A nanobody against a bacterial ABM domain-containing protein

A glutamine projected from a helix at the centre of the modelled site on the target, a bacterial ABM domain-containing protein. Its amide could both donate and accept hydrogen bonds, and around it lay methionines and charged side chains.

Target sequence: MFGRVGIIKHTGDTDEILKILRSKEDLFQSADGLISVTYIKISDSEFLGLSQWETKQDMENAASLVQEIMSNFMDKIAEPPMFKEGEIGYQFKK

Starting nanobody: QVQLQESGGGSVQAGGSLRLSCVASGSIIRGYLMDWYRQAPGKQRELVAGISSDGRTKYGDFVKGRFTISRDNAKNTVYLQMDSLKPEDTAVYYCAAFGTSGSEIIGLYWGHGTQVTVSS

Structure prediction before any mutation:
Amino acid sequence: MFGRVGIIKHTGDTDEILKILRSKEDLFQSADGLISVTYIKISDSEFLGLSQWETKQDMENAASLVQEIMSNFMDKIAEPPMFKEGEIGYQFKK
Amino acid sequence: QVQLQESGGGSVQAGGSLRLSCVASGSIIRGYLMDWYRQAPGKQRELVAGISSDGRTKYGDFVKGRFTISRDNAKNTVYLQMDSLKPEDTAVYYCAAFGTSGSEIIGLYWGHGTQVTVSS
């Protein structure tokens, strides 16, 4: 399993951006190898996104989908997003 | 690190045409989303056009078929052909690049902008 985390600082409203992201469920459903997407509201002007993928290749194959999602709020980005990615070392679900 | 350099801006009469270019350095743009945004004084930046890594295009509602975005990955360049220009198109135009997995460098990058002025 492979993951990517992004921290987005913006000049918009986090609740409105999350509403836009929620409206894109059809795009998420269409992504082969996507396991989950989680968004965490950090503040009114900052949120974190975490995606989990069966493989790194599946994540790379979905680049155009991520581009389409980001295009809905790119104009509100205050700073270059911080992205990190790597193999998932441990996950526990109760 | 990706650097973007816009060119092709200037002054034109209403009804005229301009072609903007955005040349990238520091990475090959093949895997990037490439957008044009514009910002007039006192207004928020707004999307003009975008072209995804796989060639899908998107335009702001105000474009109404007057502008065409294209990319030439061999020249590491994205273009905005602007036809039938109106005074309300007067703005600074910015190139933006967004790289994800599959691009050489992940991140969001902006150019410095080029002025477009349309006189009546």

Every structure and binding outcome described here came from computation rather than experiment. Numbering is sequential along each chain, not by an antibody scheme.

The starting nanobody served as the first lead. Its Gly31 and Ser53 hydrogen-bonded to that glutamine, target Gln67, while its CDR3 loop stretched from target Met74 to Glu85.

The first design changed binder Ser53 to Ala in CDR2 and Gly102 to Asn in CDR3, where the glycine grazed target Glu60. It was predicted to underperform the current lead. No reliable pose emerged, though losing the hydroxyl that bonded to Gln67 was a plausible cause.

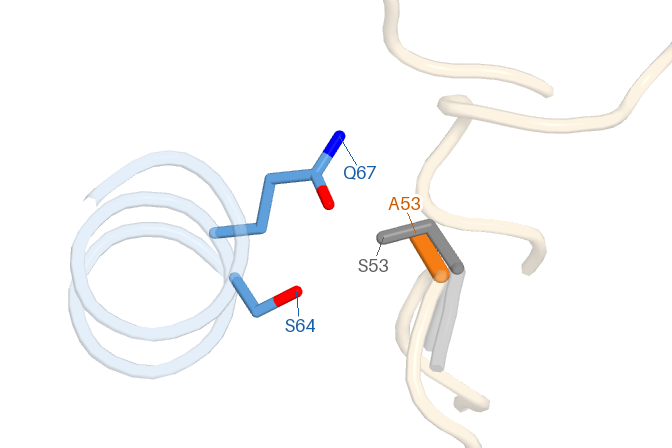
Binder Ser53 to Ala beside target Ser64 and Gln67, with the old side chain gray, the new one orange and target residues blue. Throughout, dashed lines are the polar contacts of just the one model drawn; the discussion ignores those that don't recur across predictions.

The next design combined Ser52 to Leu and Thr57 to Ile in CDR2 with Gly102 to Lys and Glu104 to Arg in CDR3. Ser52 had brushed target Gln67, and Gly102 target Glu60; the others had no steady partner. Predicted recognition improved, and this became the current lead. In a shifted pose, Leu52 lay against target Gln67 and Glu68, Lys102 met Glu60, and Arg104 formed a salt bridge with Glu85, while Ile57 stayed clear. Positive charge probably suited this acidic patch, but no edit could be credited alone.

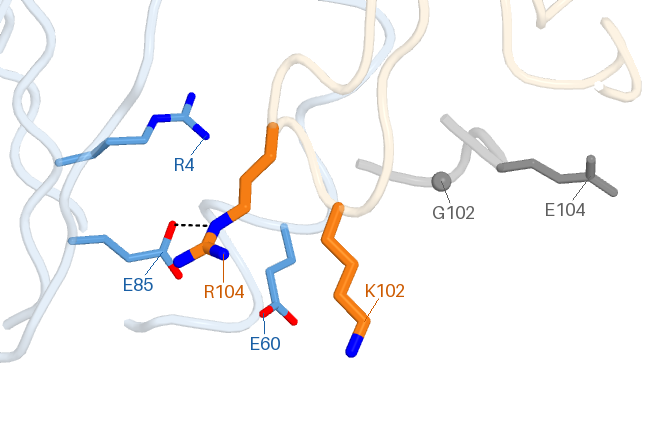
Binder Glu104 to Arg and Gly102 to Lys near target Arg4, Glu60 and Glu85.

In CDR3, Thr100 to Ile replaced a hydrogen-bond partner of target Gln67, and Leu108 to Val shortened a side chain resting on target Met74, Ile77 and Pro80. Computed affinity came out behind the current lead. Ile100 touched target Val66 instead, and Val108 reached Met74 and Pro81. Either the lost hydroxyl or the shorter reach could have been responsible.

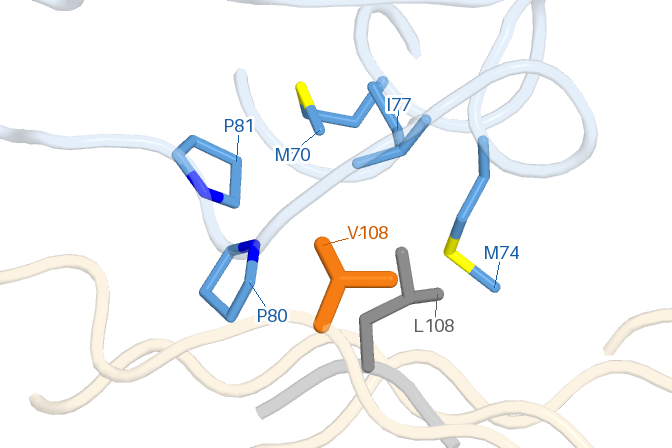
Binder Leu108 to Val among target Met74, Ile77, Pro80 and Pro81.

Lys102 to Arg exchanged the binder's basic residue against target Glu60 for another. Engineered into the current lead, it preserved predicted binding. Arginine kept the contact, suggesting that either long, positive side chain would serve, and lysine was retained.

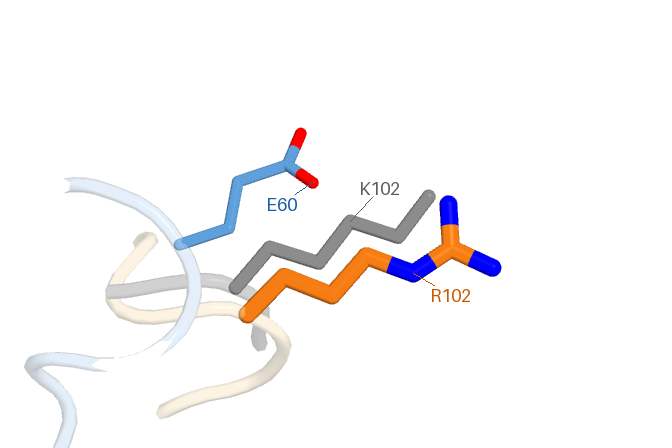
Binder Lys102 to Arg beside target Glu60.

Lys102 to Asn altered the same neighbour of Glu60, together with Ile105 to Leu, at a CDR3 position covering target Pro81 and Phe83. Expected affinity stood below that of the current lead. Asn102 scarcely reached Glu60 and Leu105 made no lasting contact, so length, charge and branching may all have mattered.

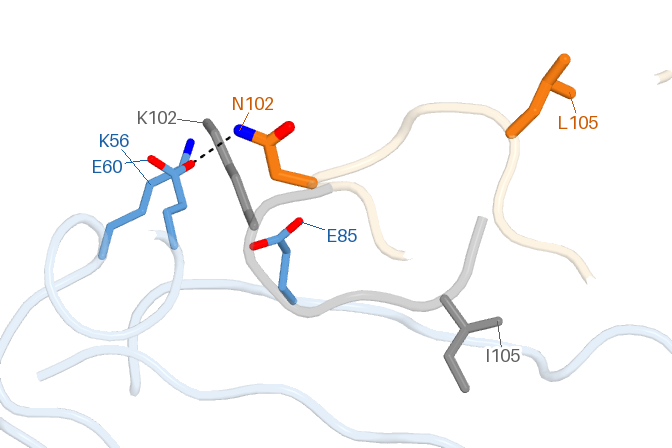
Binder Ile105 to Leu and Lys102 to Asn, with target Lys56, Glu60 and Glu85.

Ser103 to Asp was assessed with Leu108 to Phe. The CDR3 serine had hydrogen-bonded to target Arg4 and the backbone of Met59, and the leucine lay on the Met74 patch. This binder underperformed the current lead in the prediction. The pose moved, and Asp103 disengaged although Phe108 found hydrophobic partners. A carboxylate was probably unwelcome so near target Glu60.

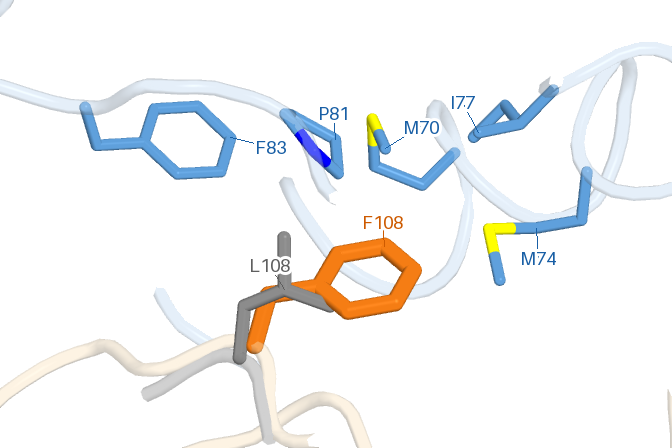
Binder Leu108 to Phe among target Met70, Met74, Ile77 and Pro81.

Phe98 to Leu trimmed a CDR3 residue that pressed on target Val66, Gln67, Met70 and Met74. Modelled recognition improved over the current lead, and the edit was carried forward. Leu98 kept the methionines, while binder Ile105 gained target Val66 and the backbone of binder Lys102 bonded to target Arg4. The smaller side chain apparently let the loop settle more closely.

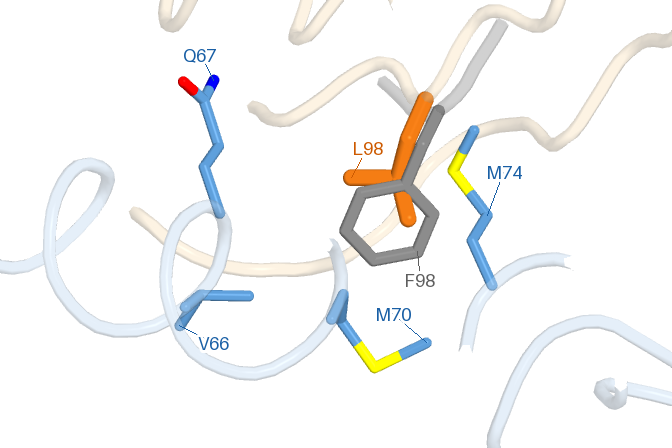
Binder Phe98 to Leu facing target Val66, Gln67, Met70 and Met74.

Leu33 to Gly removed a CDR1 side chain lying across target Gln67 and Ser71. Predicted affinity fell behind the current lead. Glycine hardly met Gln67, and binder Asp35 and Tyr37 lost target Met74. New bonds to target Ser64 seemed not to compensate for the missing bulk.

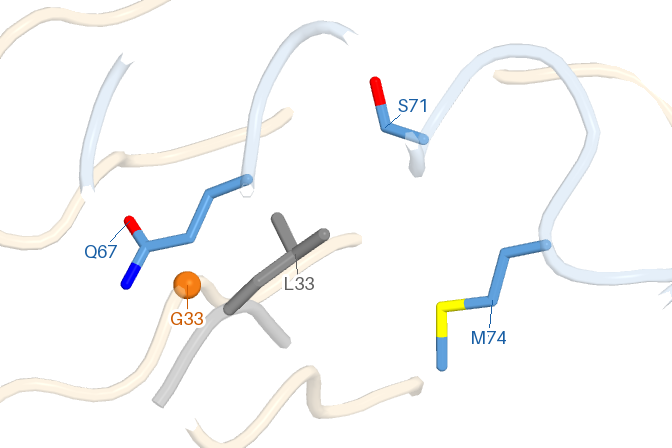
Binder Leu33 to Gly beside target Gln67, Ser71 and Met74.

Lys102 to His and Ser103 to Thr changed binder residues that both engaged target Arg4 and Glu60, with the serine also bonding to the Met59 backbone. Together they loosened modelled binding. His102 stayed on Glu60 but lost Arg4; Thr103 kept its backbone bond to Arg4 but none of the serine's other hydrogen bonds. The added methyl group may have disturbed a closely fitted turn.

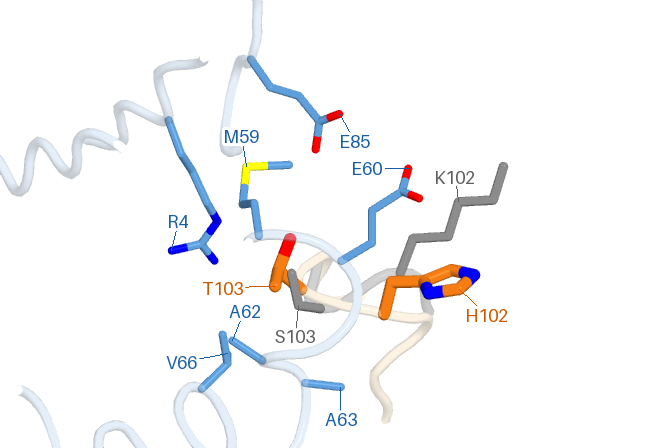
Binder Ser103 to Thr and Lys102 to His near target Arg4, Met59 and Glu60.

Lys58 to Asn replaced a CDR2 residue that formed a salt bridge with target Glu68 and hydrogen bonds with Ser71 and Asn72, close to target Lys24. Computed affinity stood level with the current lead, which was kept. Asn58 only skimmed the helix, so relief of repulsion from Lys24 perhaps offset the lost bonds.

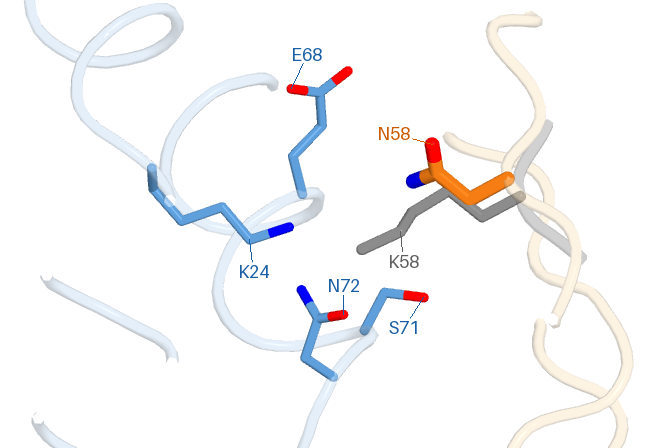
Binder Lys58 to Asn with target Lys24, Glu68, Ser71 and Asn72.

Gly31 to Pro, Asp54 to Leu, Leu98 to Phe and Ile105 to Leu spanned all three binding loops. Gly31 had bonded to target Gln67 and Asp54 to target Ser64, while the others covered the surface around Met70. The design was predicted to underperform the current lead by a wide margin. It gave no trustworthy pose, but proline cannot donate a backbone hydrogen bond, and Phe98 reversed an earlier gain; both may have contributed.

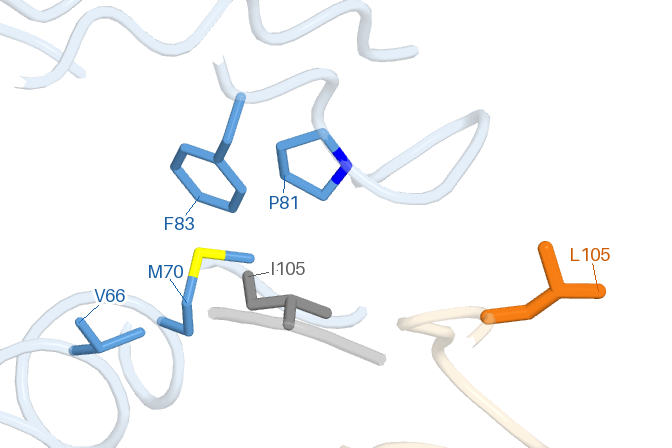
Binder Ile105 to Leu near target Val66, Met70, Pro81 and Phe83.

Asp35 to Thr altered a single CDR1 residue lying against target Met74. Predicted recognition was far poorer than in the current lead. The binder could not be placed with confidence, leaving crowding by the branched threonine only a conjecture.

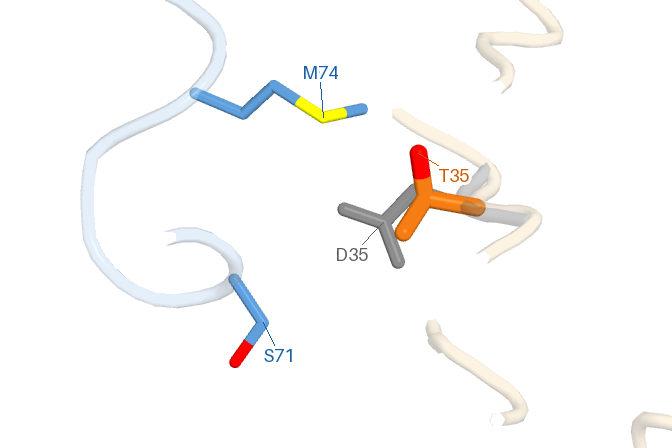
Binder Asp35 to Thr beside target Ser71 and Met74.

Asp35 to Ala changed that same neighbour of Met74, alongside Arg56 to His, where CDR2 had a salt bridge to target Glu68. Computed affinity came out ahead, making this the current lead. Both new residues made only glancing contact, but binder Leu33 gained target Met74 and binder Leu98 gained Gln67. Alanine may have removed a charge beside the methionine without adding threonine's branching, although its effect was not isolated.

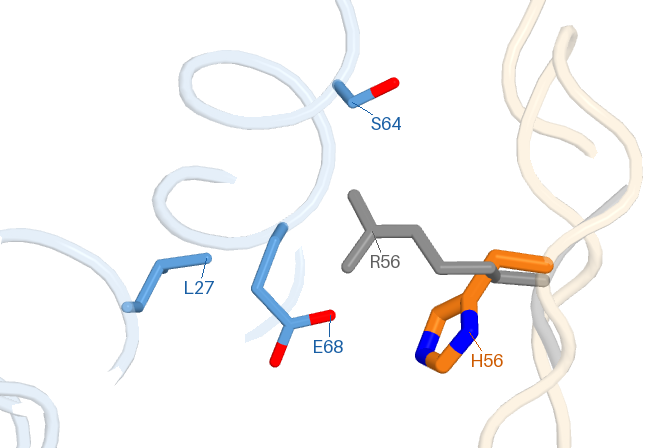
Binder Arg56 to His near target Leu27, Ser64 and Glu68.

Another design joined Leu33 to Val, Leu52 to Ser, Arg104 to Glu and Leu108 to Phe. The leucines had lined the target from Ser64 to Ile77, and the arginine had paired with target Glu60 and Glu85. These edits greatly loosened predicted binding. No dependable pose remained to explain why, though reduced packing and acid facing acid were likely burdens.

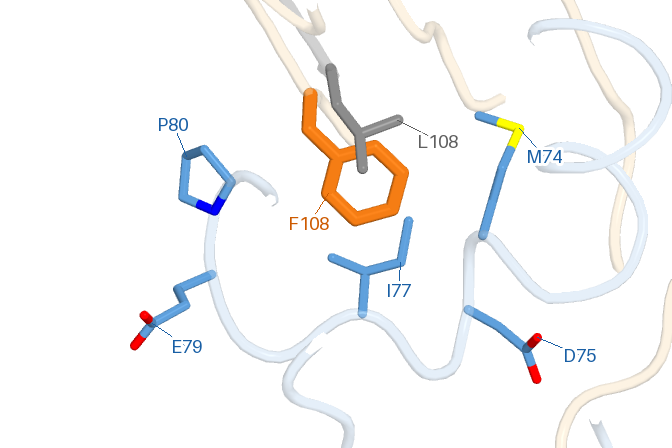
Binder Leu108 to Phe near target Met74, Asp75, Ile77 and Pro80.

Leu52 to His and Ser53 to Asp replaced CDR2 residues that respectively leaned on and hydrogen-bonded to target Gln67. Expected affinity stood below that of the current lead. His52 bonded to target Ser64, but Asp53 kept only the backbone bond to Gln67. As with alanine here, the missing serine hydroxyl was a reasonable suspect.

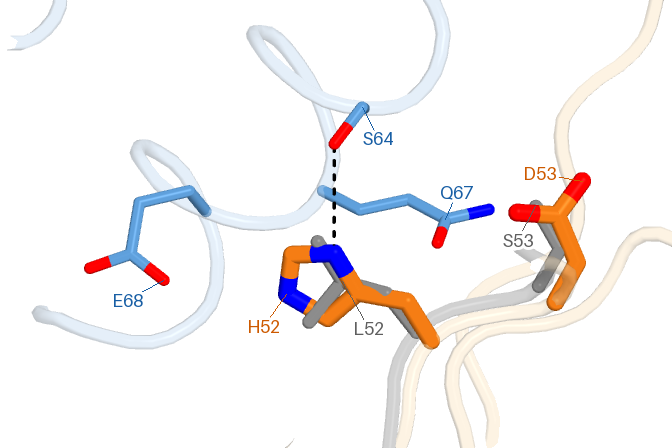
Binder Leu52 to His and Ser53 to Asp beside target Ser64, Gln67 and Glu68.

Thr100 to Ala, Lys102 to Leu, Ile105 to Ala and Gly107 to Asn were assessed together in CDR3. The first three had engaged target Gln67, Glu60 and the Phe83 patch respectively; the glycine had no steady partner. In the prediction, this binder fell far short of the current lead. The pose shifted and none of the new residues made firm contact, probably because the loop had lost several supports at once.

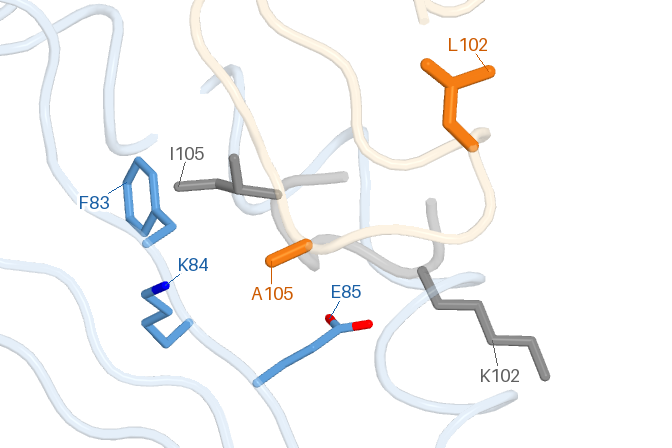
Binder Ile105 to Ala and Lys102 to Leu, with target Phe83, Lys84 and Glu85.

The best design overall carried Asp35 to Ala, Ser52 to Leu, Arg56 to His, Thr57 to Ile, Phe98 to Leu, Gly102 to Lys and Glu104 to Arg. It was predicted to bind far better than the starting nanobody, with moderate confidence in its modelled interface.

Final nanobody: QVQLQESGGGSVQAGGSLRLSCVASGSIIRGYLMAWYRQAPGKQRELVAGILSDGHIKYGDFVKGRFTISRDNAKNTVYLQMDSLKPEDTAVYYCAALGTSKSRIIGLYWGHGTQVTVSS

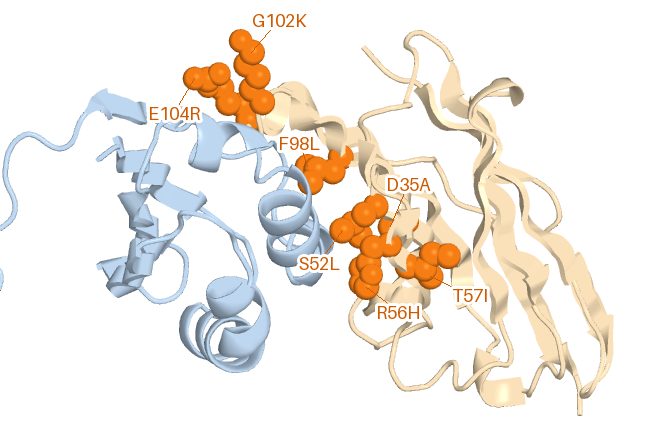
The final complex, with the target pale blue, the binder pale orange and side chains that differ from the start as orange spheres.

Against this target, the predictions favored surrounding Gln67 with hydrogen bonds from binder Gly31, Ser53 and Thr100, and with leucines at 33 and 52. The target's hydrophobic surface around Met70, Met74 and Phe83 suited aliphatic binder residues, namely Leu98, Ile105 and Leu108, with a small alanine at 35 and framework Tyr37 alongside. Near target Glu60 and Glu85, they favored Lys or Arg at binder position 102, Ser at 103 and Arg at 104, whereas the salt bridges to target Glu68 appeared individually dispensable. Single edits argued against Gly33, Thr35 and Phe98 in the binder. Combined edits argued, less certainly, against acids at 53, 103 or 104 and against reshaping Ile105 or Leu108.